User: The target is a secretion system C-terminal sorting domain-containing protein from the Bacteroidota/Chlorobiota group.

Target sequence: MELTIPFAVEGSPQKCVIELRDLSSRPIHRVFQGICQPGVHTIQFNLRTLPQPLDAGIYLLSVEIGQQQETRLVQYMP

Starting nanobody, numbered sequentially: QVQLVESGGGLVQAEGSLRLSCLVSGDIGSLYLLGWYRQAPGKQREFVARIVSTGITGYADSVRGRFTISKDNSKKTLYLQMGSLQPEDTAVYYCRLEEWPPYWGQGTQVTVSS

Predicted structure:
Amino acid sequence: MELTIPFAVEGSPQKCVIELRDLSSRPIHRVFQGICQPGVHTIQFNLRTLPQPLDAGIYLLSVEIGQQQETRLVQYMP
Amino acid sequence: QVQLVESGGGLVQAEGSLRLSCLVSGDIGSLYLLGWYRQAPGKQREFVARIVSTGITGYADSVRGRFTISKDNSKKTLYLQMGSLQPEDTAVYYCRLEEWPPYWGQGTQVTVSS
């Protein structure tokens, strides 16, 4: 299953961190980390590349851009 | 437009209980994630508990077994039942809708005295 993760960076370049977590906010995998220029970005990530397979269920995608942190639902059905 | 309003905070003695409420106004859809966060003075805001629209829950380790998150769909209200309260649970508690972009409530103060 491949995730498409759109996000926008406004103003100046910002540190961006994208991380997969369980419902208790425990980290599972760091999907992306880097400095992103202003603009619209899209990160694609294939869940089948994880070192440990995920069970079916609801997971969280944590998207941190600078000082802002957002959380998105991910429903995984293998 | 979504709005979140917390209530139910107050002063309580250690080992006591409180129930927090969060009234959700606006249309949040059929698949959503609601949660509670807290911020103690001088600390960063931290995750406490969350519930998926389907009823599945998650808890921070520090509150697991003592706190229970729940919701009442007919009242559009999210609850946090807090038991076995300790002074370290003292914080402002915030309701959050985990959306894109996210929504926050204004917070409700919980103070646990020893």

Reply: Every structure and binding effect here is a computed, presumably reasonable guess rather than a measurement.

User: What do the binder mutations Y32F and P101I do in the first trial?

Reply: They are predicted to be deleterious. Y32 in CDR1 only grazes target L73, and P101 in CDR3 grazes target E70. The variant has no reliable pose, which such light contacts do not explain.

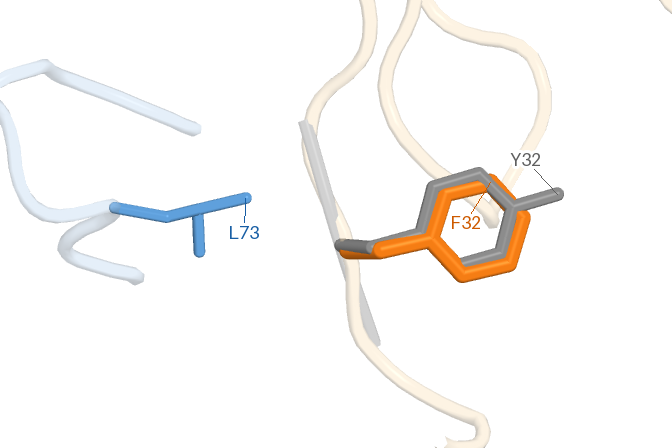
Y32F near target L73, with the old side chain gray, the new one orange and target residues blue. In every panel, a dashed line is a polar contact in that particular model; some don't hold up in repeat predictions, and the text doesn't count them.

User: What about E98T and W100E in CDR3?

Reply: Predicted affinity decreases. In the baseline, E98 rests against target T71, and W100 against target E70 and R72. The new placement is uncertain, but a glutamate near E70 may be repelled.

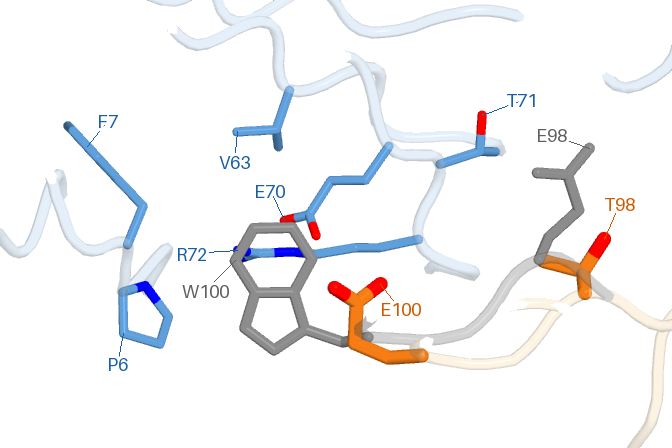
W100E and E98T with target E70, T71 and R72.

User: And E98A with P102N?

Reply: This pair is expected to hurt. Alanine shortens the side chain meeting target T71, while asparagine replaces a rigid proline lying against target E70. With no dependable pose, looser packing is only an inference.

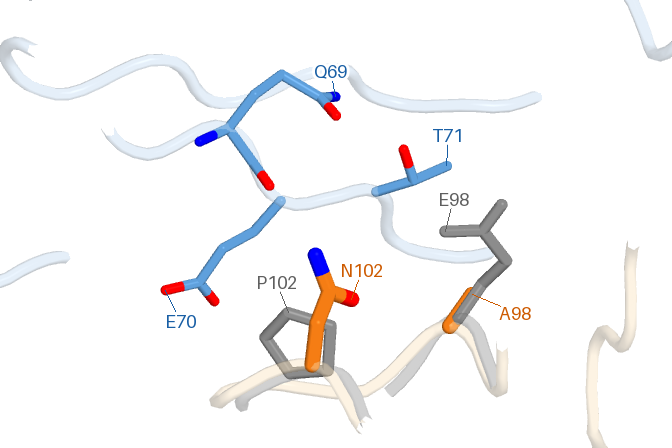
P102N and E98A overlaid on the baseline pose, near target Q69, E70 and T71.

User: What happens with Y32F and R50W?

Reply: Predicted binding is much weaker. Unlike the peripheral Y32, R50 in CDR2 hydrogen-bonds to the target's L23 backbone and S25, and touches its L23 and L60. Tryptophan probably cannot reproduce those bonds, and the variant cannot be placed confidently.

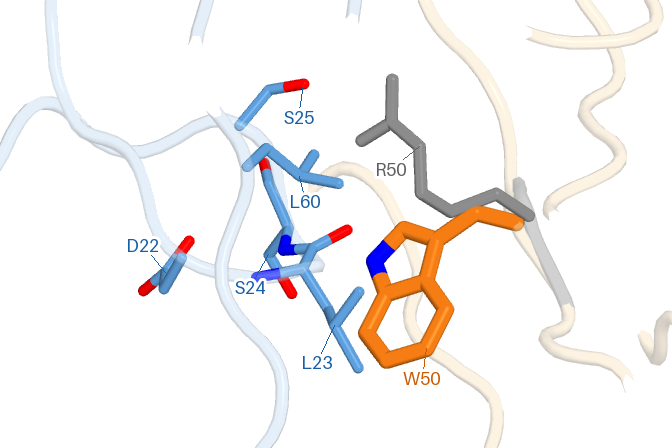
R50W overlaid on the baseline pose, near target L23, S25 and L60.

User: How do W100Y and P102Y fare?

Reply: They are predicted to be neutral, so the baseline stays. Y102 keeps the contact with target E70 and adds a hydrogen bond to the target's T71 backbone. However, Y100 has no stable partner and binder E98 loses its packing against T71, so gains and losses may cancel.

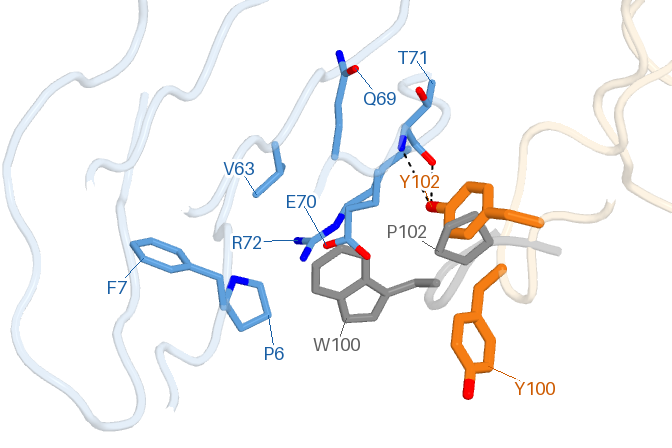
P102Y and W100Y with target E70, T71 and R72.

User: What about L33Y and E98H?

Reply: Predicted affinity decreases sharply. L33 in CDR1 meets target L73, and E98 meets T71 on the same target strand. Two rings may crowd this surface, though no reliable pose shows it.

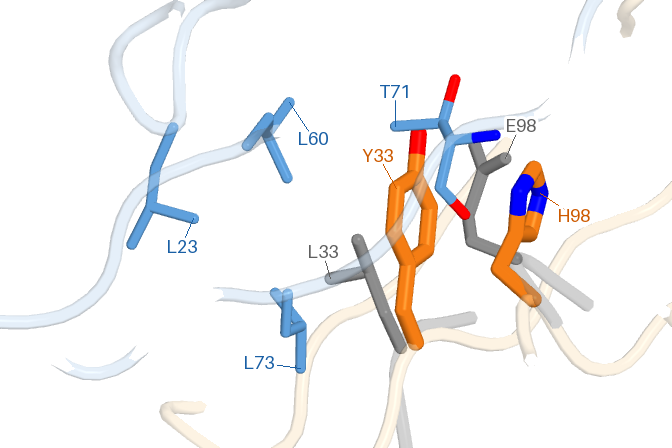
L33Y and E98H with target L60, T71 and L73.

User: And R50T with I56Y, both in CDR2?

Reply: These are predicted to be strongly deleterious. Both original residues lie against target L23. The new arrangement is unresolved, but threonine is probably too short for arginine's hydrogen bonds, and tyrosine may fit poorly.

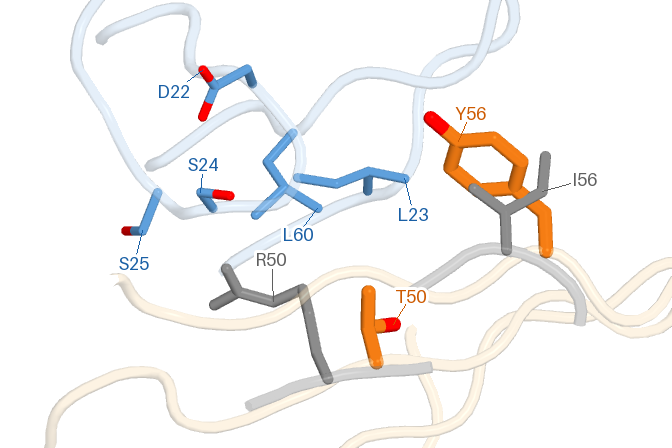
R50T and I56Y with target L23, S25 and L60.

User: What do L31N and W100H do?

Reply: Predicted binding is much stronger, and this becomes the baseline. H100 still lies against target E70 and now hydrogen-bonds to it, giving up target R72. In CDR1, L31 brushes target L73 and Q75, whereas N31 has no lasting contact. Binder V52 also loses target L23. A compact donor plausibly suits the acidic E70, but either mutation could contribute.

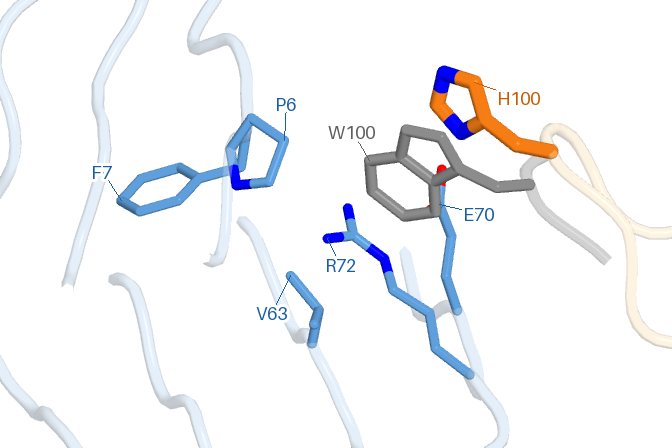
W100H with target E70 and R72.

User: How about Y59W and R96H?

Reply: They are expected to hurt badly. Y59 in CDR2 bonds to target S24 through its backbone, while R96 in CDR3 hydrogen-bonds to target Q69's backbone and side chain. Histidine may lack the reach, although the variant's placement is uncertain.

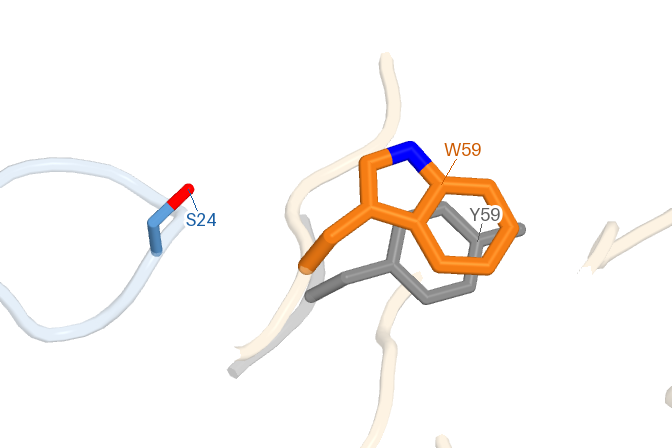
Y59W beside target S24.

User: What about T54I with H100W?

Reply: Predicted affinity decreases greatly. I54 in CDR2 gains a contact with target I58 that threonine lacks. W100 lies against target Q68 and E70 but loses histidine's hydrogen bond. Added packing may not make up for that polar pairing.

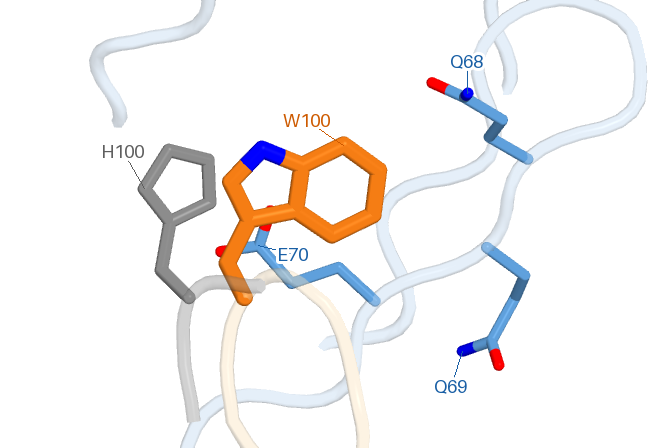
H100W with target Q68, Q69 and E70.

User: And V52L with T54S?

Reply: This CDR2 pair is predicted to be beneficial and joins the baseline. V52 touches target L73, while the longer L52 spans target I58 and L73, plausibly covering this hydrophobic patch better. Position 54 has no stable contact before or after, and binder L33 loses its packing against L73.

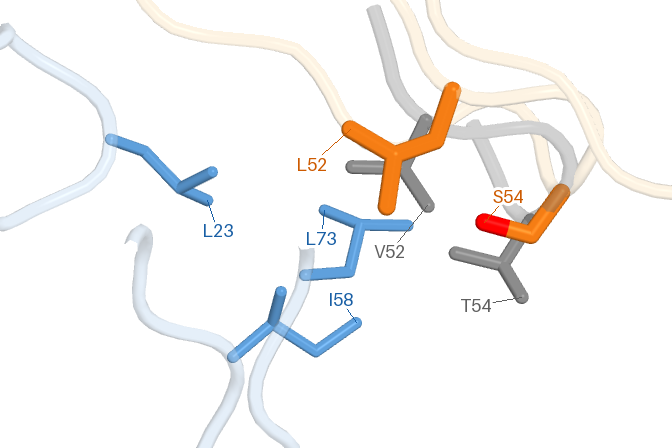
V52L and T54S with target L23, I58 and L73.

User: What happens with G58A and H100F?

Reply: Predicted binding is far weaker. A58 in CDR2 settles against target L23, which glycine only grazes, and binder L33 regains target L73. F100 touches target E70 but cannot hydrogen-bond as histidine does, again suggesting that a hydrophobic ring suits this acidic spot poorly.

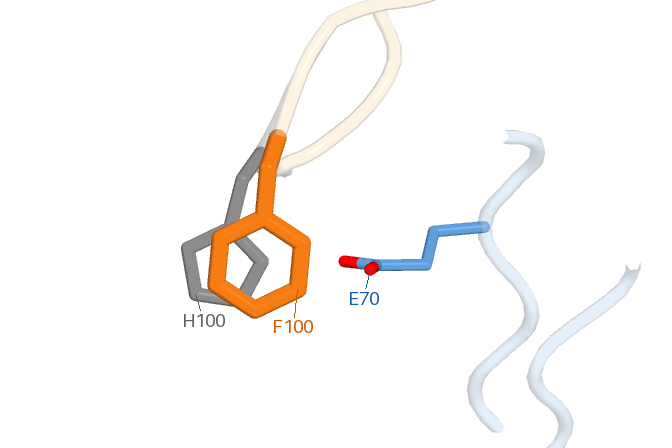
H100F beside target E70.

User: How do L33I and P102D fare?

Reply: Predicted affinity increases, and both enter the baseline. The branched I33 sits against target T71 and L73, which L33 only skims. D102 hydrogen-bonds to target Q68, replacing proline's faint contact with target Q69. Binder P101 now meets Q68 too, and binder E98 trades packing against T71 for a backbone-to-backbone bond. Closer pairing with this strand may outweigh the loss of binder H100's bond to target E70.

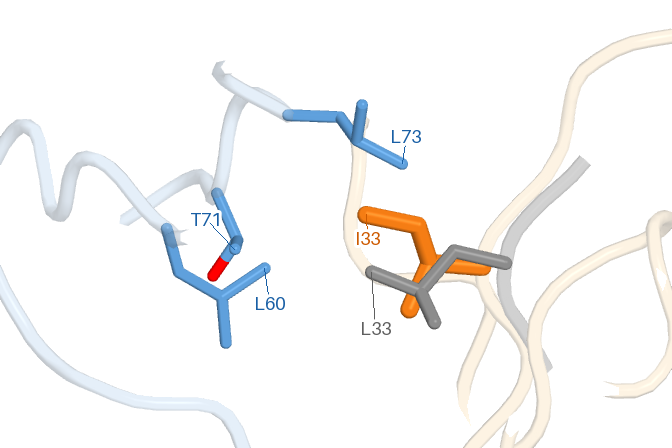
L33I with target L60, T71 and L73.

User: What about I33H and R50T?

Reply: They are predicted to be highly deleterious. H33 loses target T71 and L73, and T50 touches target I58 and L73 instead of bonding to the L23–S25 loop. The binder shifts: its F47 moves from target S24 and S25 to L23 and L60, and its L52 from target L73 to Q75. The original pair probably helps hold the binder in position.

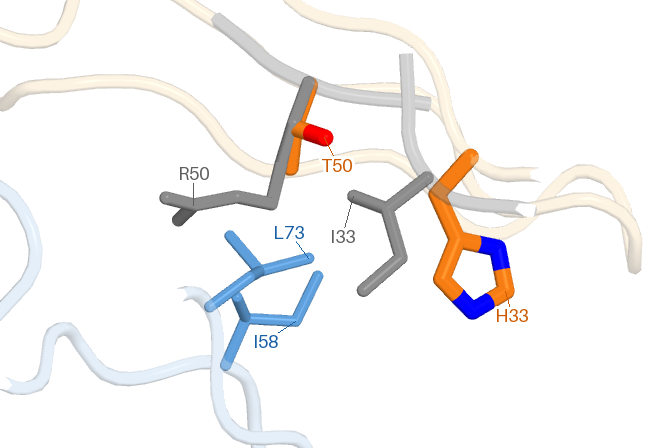
R50T and I33H near target I58 and L73, with the old binder overlaid on the new pose.

User: And R50F with R96H?

Reply: Predicted affinity decreases steeply. These mutations remove the arginines that bond to the target backbone at L23 and Q69. No trustworthy pose emerges, perhaps because neither ring replaces a long, flexible hydrogen-bond donor.

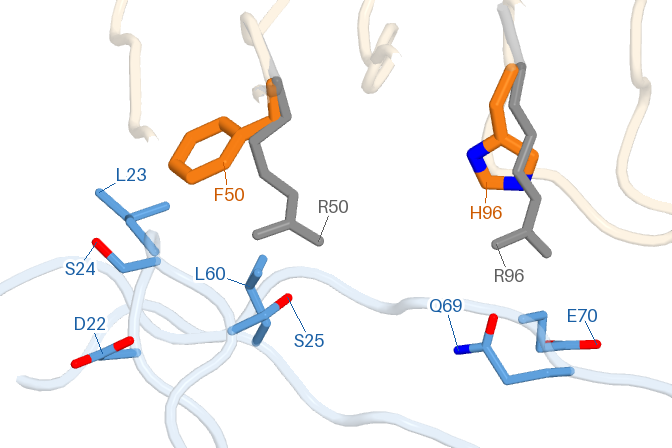
R50F and R96H overlaid on the baseline pose, near target L23, S25, L60 and Q69.

User: What do T57F and Y59R do in CDR2?

Reply: They are expected to hurt considerably. Position 57 still just brushes target L23, and R59 keeps the backbone bond to target S24. Binder D102 loses its bond to target Q68, but the local contacts do not explain so large a drop.

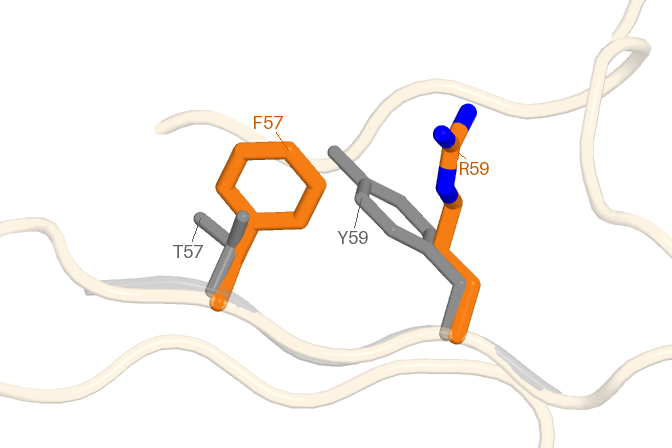
Y59R and T57F, with no target residue close enough to draw.

User: How about R50Y and R96P?

Reply: Predicted binding is much weaker. Tyrosine is unlikely to match R50's bonds to target L23 and S25, and proline cannot donate R96's bonds to target Q69. Proline may also distort CDR3, though the pose is too uncertain to tell.

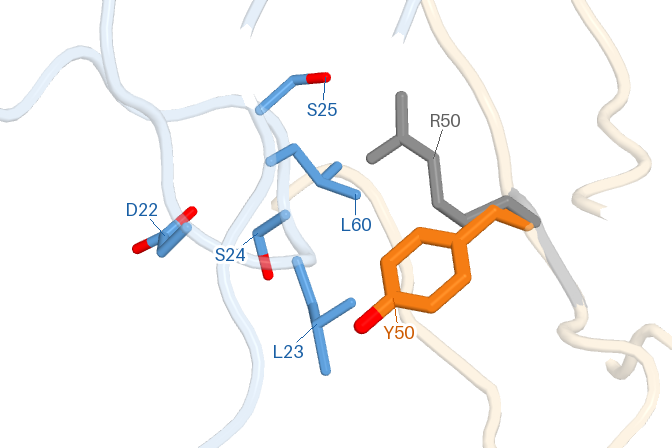
R50Y overlaid on the baseline pose, near target L23, S25 and L60.

User: And I33H with R96K?

Reply: The pair is predicted to be very deleterious. Histidine puts a polar ring where I33 meets target T71 and L73. Lysine keeps R96's charge but lacks the forked guanidinium that can bridge target Q69's backbone and side chain. Without a reliable pose, either explanation remains tentative.

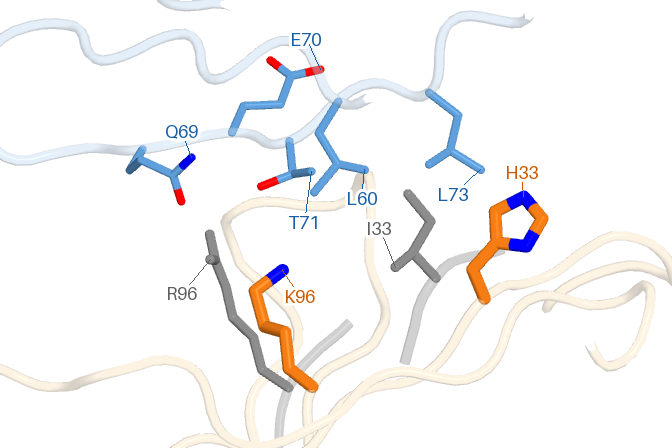
I33H and R96K with target Q69, T71 and L73.

User: Which design comes out best?

Reply: The one carrying L31N, L33I, V52L, T54S, W100H and P102D, whose predicted binding is much stronger than the starting nanobody's.

Its sequence: QVQLVESGGGLVQAEGSLRLSCLVSGDIGSNYILGWYRQAPGKQREFVARILSSGITGYADSVRGRFTISKDNSKKTLYLQMGSLQPEDTAVYYCRLEEHPDYWGQGTQVTVSS

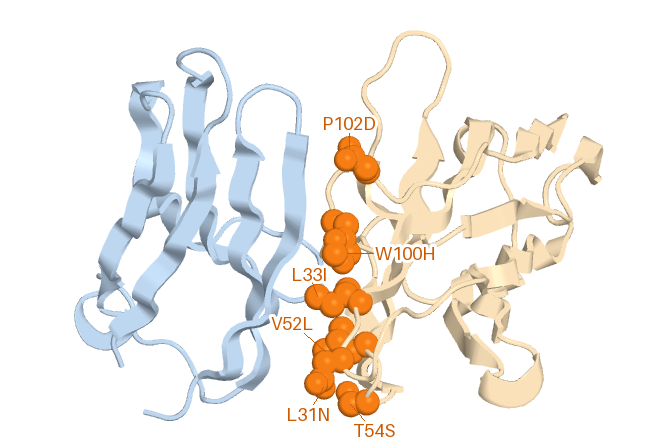
The final complex, with the target pale blue, the binder pale orange and changed side chains as orange spheres.

User: What does this target want from a binder?

Reply: The predictions favor arginines at binder positions 50 and 96, bonding to the target's L23–S25 loop and Q69, with aliphatic I33 and L52 covering target I58, T71 and L73. Binder F47, Y59 and R64 also engage that loop, and binder D61 forms a salt bridge with target R26. Along the target's Q68–T71 strand, they favor polar CDR3 residues: E98, H100 and D102, although H100 ends without a steady contact.

They disfavor replacing either arginine, putting rings at position 33, or returning to a large hydrophobic ring at 100. Because every trial changes two residues, each single-position preference is an inference.